# Design review: a minibinder against an Actinomycetes RES domain-containing protein

The binder covered a largely acidic surface of this RES domain-containing protein. An aspartate-rich stretch ran from a helix into a strand, beside a hydrophobic patch bordered by charged side chains.

Target sequence: MDVVAIRRALDDVFDDAIVYHAFTDYMRDYEMIVYVGAEPRSAIPPTHLRYLFRHCVEVDVRTAVTSETWKRSLSDQLVDYETGKDLDGYVWGVRWQPLYPGAVVVDDSPRARAWSNALGINFHEVHIDSNGHNLKLVFSDLTVTEVPAGYTPFRIDETTL

Starting binder, 75 residues: MTFREIYEILRAGKHPRHDDVYRVIDESDDPELEEILEELLDVRFKAKFEKDEEKKEEYYEEYDELIDELAAFAQ

Backbone model:
């Protein structure tokens, strides 16, 4: 995916919900899972998108979810998270992070250039700013896929043990 | 947030928040403005899921055309 396509793919999920992000394929890649709710006029049902940042050589994650939001999230007796109904901003701050003010591709990134020179493939730097989880990623490629409900994050391959 | 503020965000090549657009739609007395804003949201939503790059680009072009139509309401 070229830089124009990367920028567009990140813009596509502005103000949607980040529900999960982690290293995957052991520690080589980084994934971000976004929940996209249904629009009233659209026939498209709500779905999850998987943003896979390949060869993620740098990851900086800063969390700023408030103590008030965390206090609401200590109990296992949580209100209906699956529909998002009755989730106040504090529950959103723990389980779901709105992708707002949004993501940008860093123009002429010195960090991406240094990695590109060192490894001989192109790297990109993106900053993903949400309400309480802020990410800075340096990676070689982005792929976006729809995932079904019940998607399971990376698991260690038990069949090879 | 006002319609003019939403229009300025769109004109800058950025996206307004969904709830801000819906609030303007709900508070508007102009059915023509409401229809354009609803179509803007629908086209953007369809573009998110379009896998055919050519058709996806057509949705983005339609989105930009809708922004141009909004200019008449910003006066």
């Amino acid at each position: 995916m070229d830089v124009v396509a990367i920028r567009r793919a990140l813009d596509d999920v502005f103000d949607d919900a980040i529900v999960y992000h982690a290293f995957t394929d052991y520690m080589r890649d980084y994934e971000m899972i976004v929940y996209v709710g249904a629009e009233p006029r659209s026939a498209i049902p709500p779905t999850h998108l998987r943003y896979l940042f390949r060869h993620c050589v740098e990851v900086d994650v800063r969390t700023a979810v408030t103590s008030e939001t965390w206090k609401r999230s200590l109990s296992d007796q949580l209100v209906d998270y699956e529909t998002g109904k009755d989730l106040d901003g504090y529950v959103w701050g723990v389980r779901w992070q709105p992708l707002y003010p949004g993501a940008v591709v860093v123009d002429d990134s010195p960090r991406a250039r240094a990695w590109s020179n060192a490894l001989g493939i192109n790297f990109h730097e993106v900053h993903i700013d949400s309400n309480g989880h802020n990410l800075k990623l340096v990676f070689s490629d982005l792929t976006v896929t729809e995932v079904p409900a019940g998607y399971t994050p990376f698991r260690i391959d038990e069949t090879t043990l | 947030m006002t319609f003019r503020e939403i229009y300025e965000i769109l004109r800058a090549g950025k996206h307004p928040r969904h709830d801000d657009v819906y609030r303007v739609i709900d508070e508007s007395d102009d059915p023509e403005l409401e229809e354009i804003l609803e179509e803007l949201l629908d086209v953007r939503f369809k573009a998110k899921f379009e896998k055919d790059e050519e058709k996806k680009e057509e949705y983005y072009e339609e989105y930009d055309e809708l922004i141009d139509e909004l200019a008449a309401f910003a006066q």

All structures and outcomes were computed, and none was checked by experiment. Each round mutated the working design, meaning the best binder up to that point. Residues belong to the binder unless marked as the target's.

## Round 1: K56F

K56, in helix 4, formed a salt bridge with target D12. Replacing it with phenylalanine gave a large predicted loss. The variant could not be placed reliably on the target, perhaps because an aromatic ring offered the aspartate no countercharge.

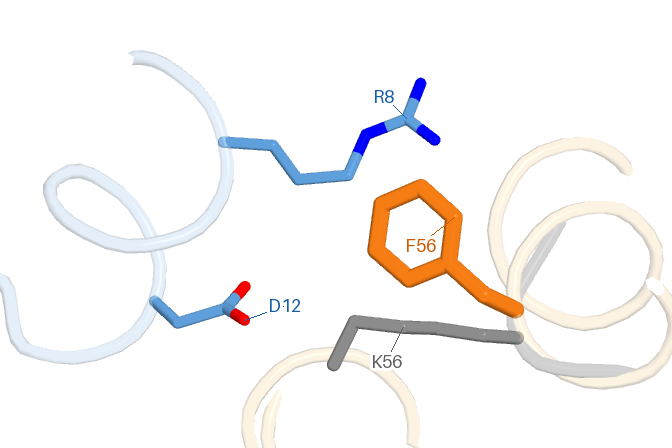
K56F laid onto the earlier pose near target R8 and D12, with the old side chain gray, the new one orange and target residues blue. Throughout, dashed lines are the polar contacts of just the one model drawn; the text goes by what most predictions agree on, which may be fewer bonds.

## Round 2: E39D

E39, in helix 3, only grazed target R41. Shortening it to aspartate was predicted to be tolerated, but was not kept. D39 had no lasting contact, suggesting that little depended on this position.

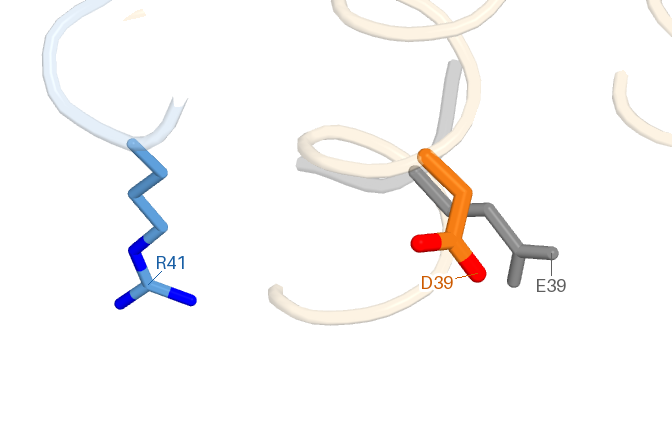
E39D beside target R41.

## Round 3: R17S/H18A

Loop residue R17 lay against target Y100 and paired with target D15, whose backbone was hydrogen-bonded to H18 in helix 2. The double mutant was a far poorer predicted binder. No dependable pose emerged. The short side chains probably lost the hold on target D15, though this round could not apportion the blame.

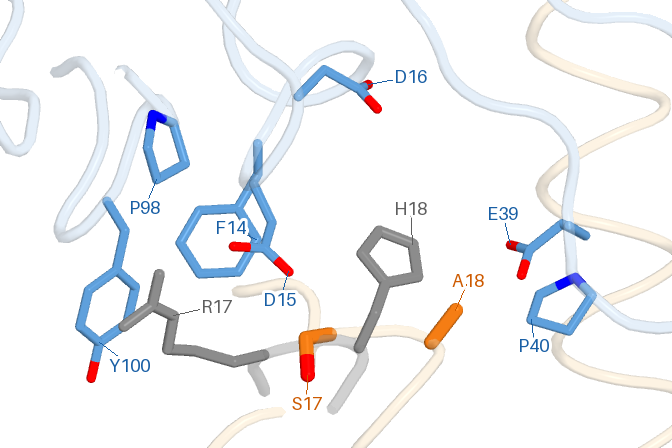
R17S/H18A among target residues including F14, D15, E39 and Y100.

## Round 4: D42I

D42, in helix 3, lay just within reach of target R41 and S42. Isoleucine left predicted binding about level, so the working design stood. I42 rested against target E39 and R41, apparently for no net benefit.

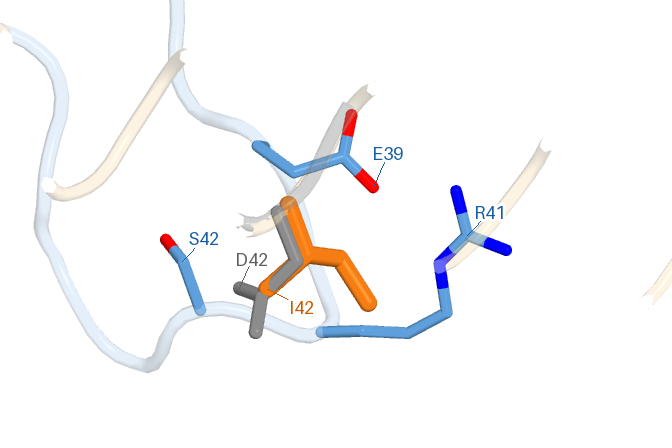
D42I with target E39, R41 and S42.

## Round 5: F45M/F49Y

Both helix 3 phenylalanines covered target V36 and I44. F45 also met target G37, A38, E39 and S42, while F49 reached target T47, L49 and E146. The pair of mutations was predicted to be neutral and was not adopted.

M45 touched only target E39, to which H18 gained a hydrogen bond. Y49 kept much of its packing and hydrogen-bonded to the target backbone at V36, P45 and T47. The new bonds may have offset the lost packing.

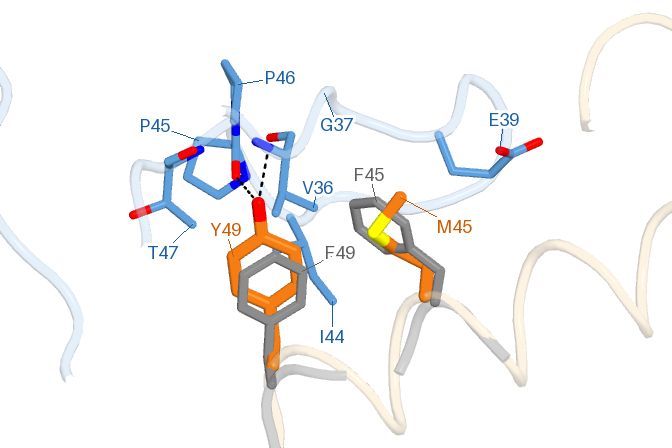
F45M/F49Y near target V36, E39, I44, P45 and T47.

## Round 6: Y22E/F49I

Y22, in helix 2, hydrogen-bonded to target E39, and F49 spanned the patch from target V36 to E146. Together the mutations were predicted to be advantageous, and both entered the working design.

E22 formed a salt bridge with target R41 despite the nearby negative charge of target E39, while I49 touched only target I44. H18 gained a hydrogen bond to target E39, and K51 a salt bridge with target E146. These polar contacts plausibly outweighed the reduced packing, but neither mutation could be credited alone.

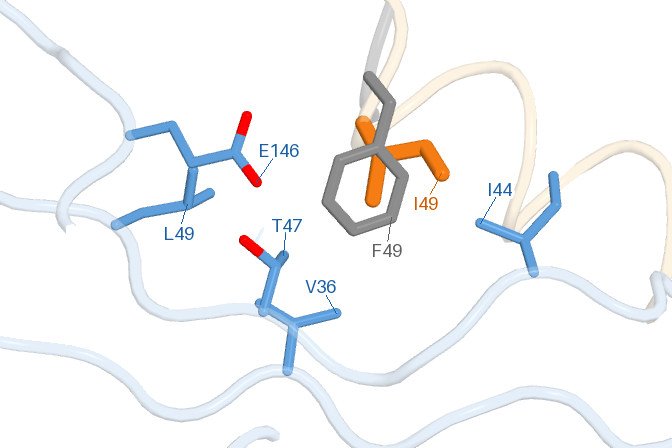
F49I with target V36, I44, T47, L49 and E146.

## Round 7: D29E

D29 sat in a loop without persistent target contact. Glutamate made no appreciable predicted difference and was dropped. It also stayed clear of the target, which probably explained the result.

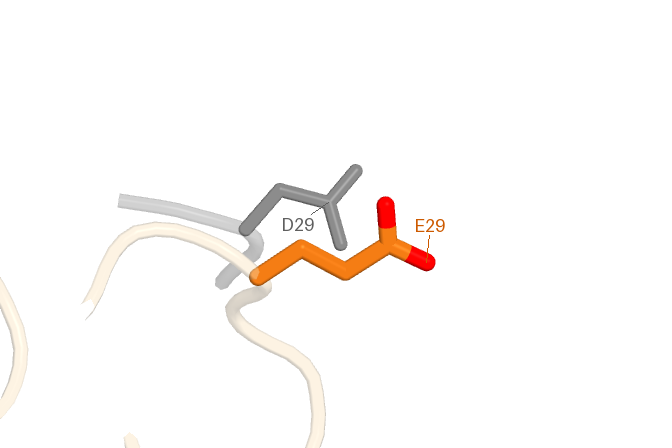
D29E, with no target residue close enough to draw.

## Round 8: R44N

From helix 3, R44 engaged target D11 through a salt bridge and a backbone hydrogen bond, and leaned on target D12. The asparagine variant was expected to be a weaker binder. N44 held no stable contact, presumably lacking the reach and charge. H15 also left target F14, although K46 picked up target S42.

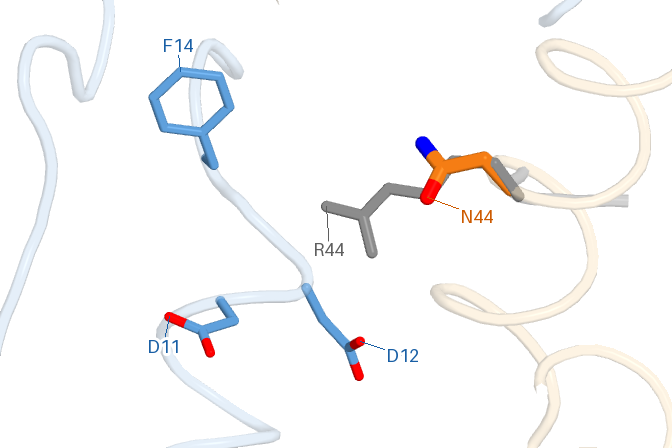
R44N near target D11, D12 and F14.

## Round 9: K51R

Loop residue K51 was salt-bridged to target E146. Arginine brought a predicted gain and was carried forward. R51 only brushed target D12, L49, V144 and E146, while H15 gained contact with target D11. These contacts did not readily explain the improvement.

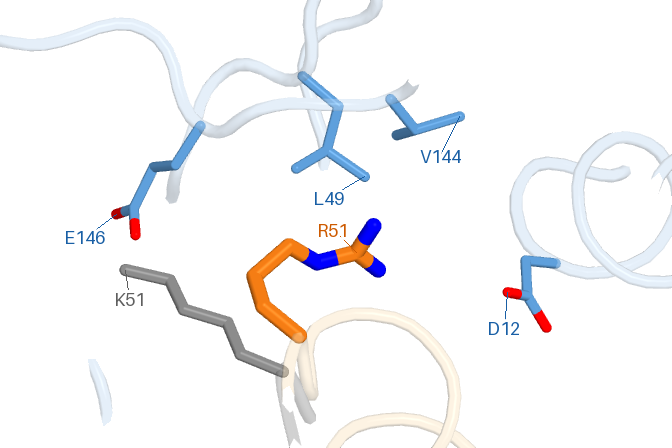
K51R with target D12, L49, V144 and E146.

## Round 10: H18A

H18 was hydrogen-bonded to target E39. Alanine was predicted to be tolerated, though histidine was retained. A18 scarcely reached target D15, and H15 lost contact with target D11. The hydrogen bond thus seemed dispensable, pointing to R17S as the likelier cause in round 3, albeit in a different background.

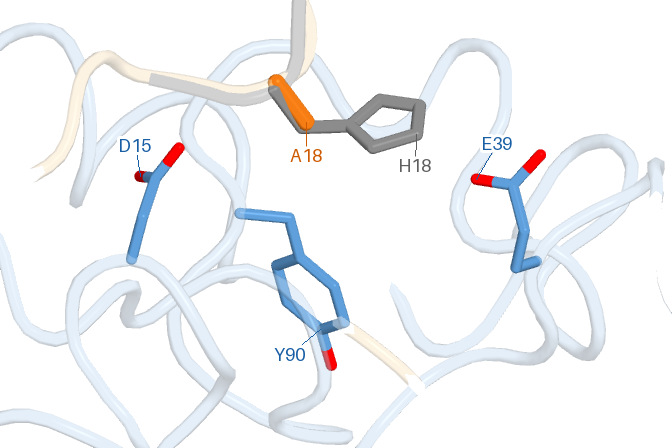
H18A near target D15, E39 and Y90.

## Round 11: R17Y

R17 nestled against target F14, D15 and Y100, forming a salt bridge with the aspartate. Tyrosine was predicted to be severely damaging. It touched the same residues without the salt bridge, suggesting that packing could not substitute for charge.

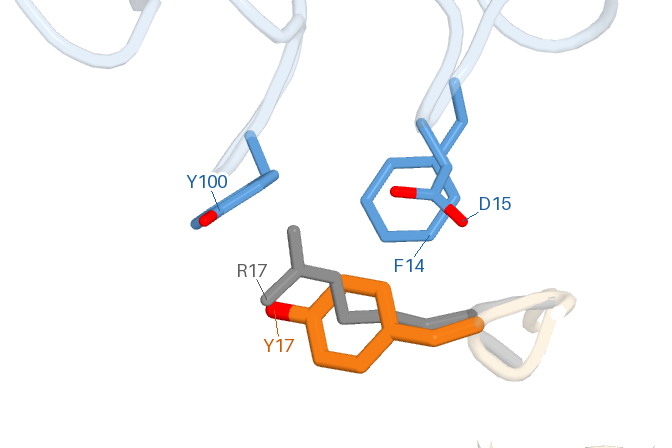
R17Y with target F14, D15 and Y100.

## Round 12: H15P

Loop residue H15 rested on target D11. The proline variant was a comparable predicted binder and was set aside. P15 met target F14 instead. L41 and D42 gained packing against target R41, while R44 lost it at target D12 and K48 at target V36, changes that may have cancelled out.

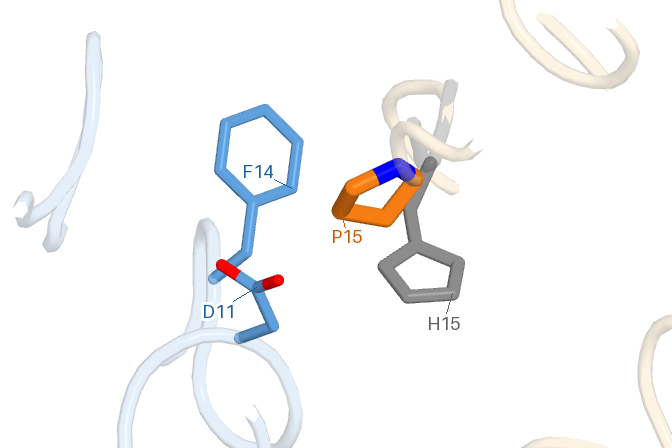
H15P beside target D11 and F14.

## Round 13: I49Y

I49 contacted target I44. Tyrosine here made a poorer predicted binder. Y49 met target E39 and I44 in a shifted pose, where K14 reached target P101, V104 and D129, but R17 left target F14 and H18 lost its bond to target E39. Since tyrosine had been tolerated alongside M45 in round 5, its fit probably depended on its neighbours.

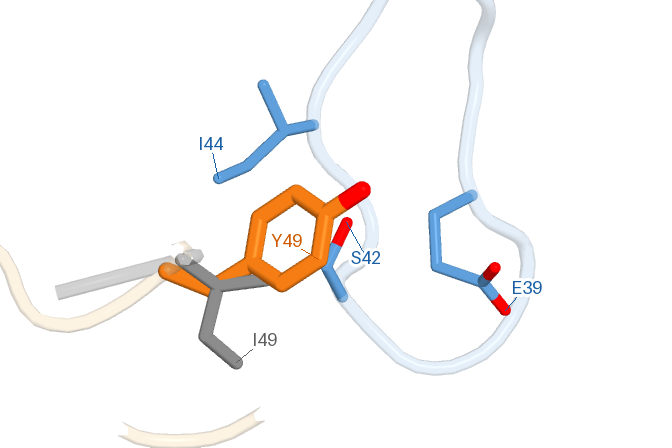
I49Y near target E39, S42 and I44, with the old binder laid onto the new pose.

## Round 14: P16L/E57V

Loop residue P16 lightly touched target F14, and E57 in helix 4 paired with target R8. A large predicted loss followed the double mutation. L16 remained marginal and V57 barely reached target R8, which paired with E53 instead. R44 also stopped packing against target D12. The missing E57 salt bridge, a loop loosened without proline, or both could have been responsible.

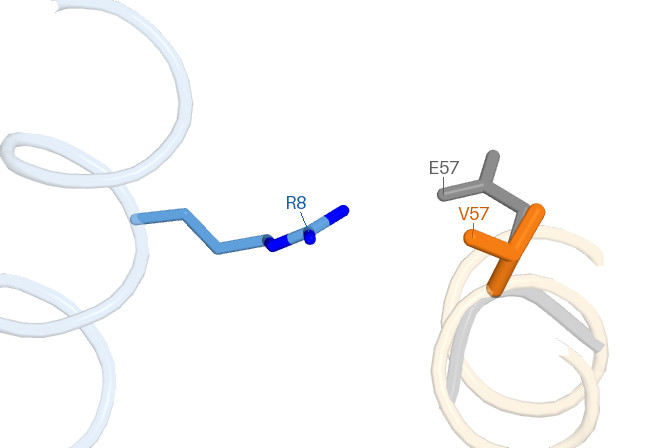
E57V beside target R8.

## Round 15: R17P

R17 still combined its salt bridge to target D15 with packing against target F14 and Y100. With proline, the design was expected to be a much weaker binder. P17 hardly reached these residues, and a new hydrogen bond from R44 to the target D12 backbone apparently could not make up for the lost charge and length.

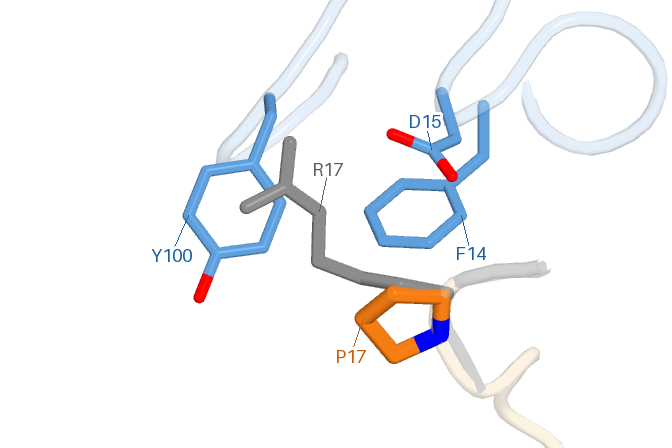
R17P near target F14, D15 and Y100.

## Round 16: D42I

In the working design, D42 lay against target S42. The isoleucine variant was a better predicted binder and became the working design. I42 packed against target R41 and S42, while I49 lost contact with target I44.

The same mutation had been neutral in round 4, so context appeared to matter. Possibly, with E22 now pairing with target R41, a nonpolar neighbour suited that arginine's aliphatic stem better than another acid.

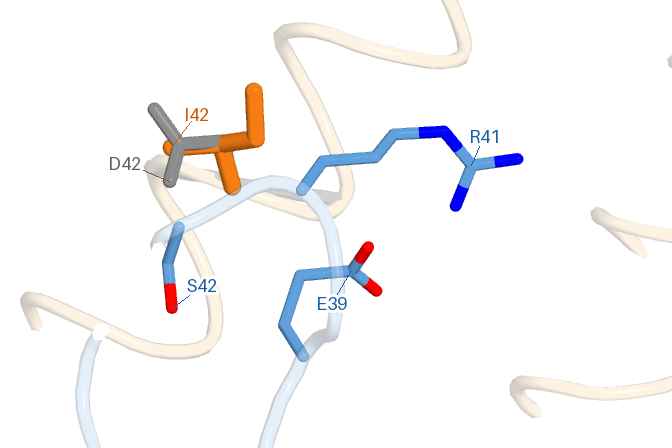
D42I alongside target E39, R41 and S42.

## Round 17: F45I/K56R

F45 covered target V36, A38, E39, S42 and I44, and K56 paired with target D12. The combination was predicted to be damaging. I45 retained only target E39 and I44, whereas R56 preserved the salt bridge. R44 and K48 gained hydrogen bonds to the target D12 backbone, and R51 met target V144. Reduced packing at position 45 seemed the likelier cause, but neither mutation was tested alone.

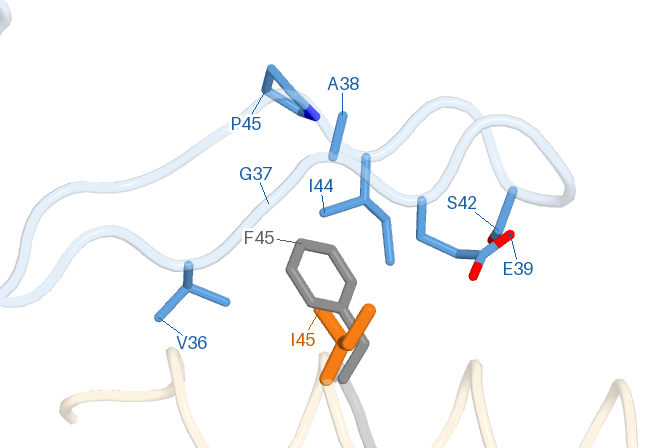
F45I among target residues including V36, A38, E39, S42 and I44.

## The resulting design

The best design came from round 16 and carried Y22E/D42I/F49I/K51R. It was a far better predicted binder than the start, with a confidently modelled interface.

Final sequence: MTFREIYEILRAGKHPRHDDVERVIDESDDPELEEILEELLIVRFKAKIERDEEKKEEYYEEYDELIDELAAFAQ

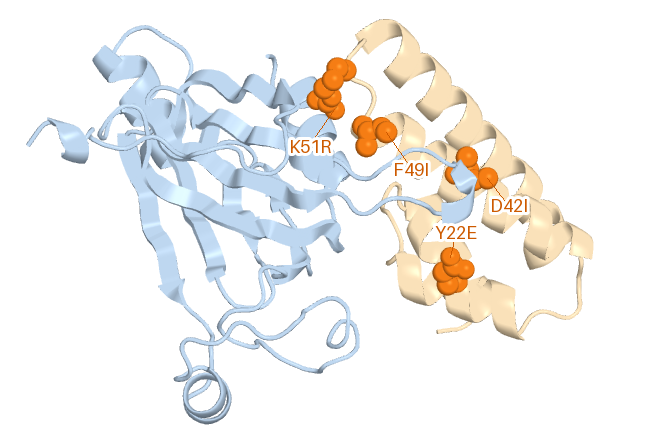
The whole final complex, with the target pale blue, the binder pale orange and the side chains of Y22E/D42I/F49I/K51R as orange spheres.

## What this target wanted from a binder

The predictions favored long, positive side chains facing the target's aspartates: R17 at target D15, R44 at target D11 and K56 at target D12. K48 paired with target D16 and Y60 hydrogen-bonded to target D12, but neither was varied. Glutamates faced the target's arginines, E22 at target R41 and E57 at target R8, although both were examined only in double mutants.

Along helix 3, the favored arrangement was a broad hydrophobic F45 over target V36 and I44, with isoleucine at 49 and, in the later background, at 42. Arginine was preferred at 51 for unclear reasons. Binder positions 15, 18, 29 and 39 each tolerated the single mutation tried.

The predictions argued against uncharged replacements at 17, 44 or 56, against tyrosine at 49 beside F45, and against the pairs P16L/E57V and F45I/K56R.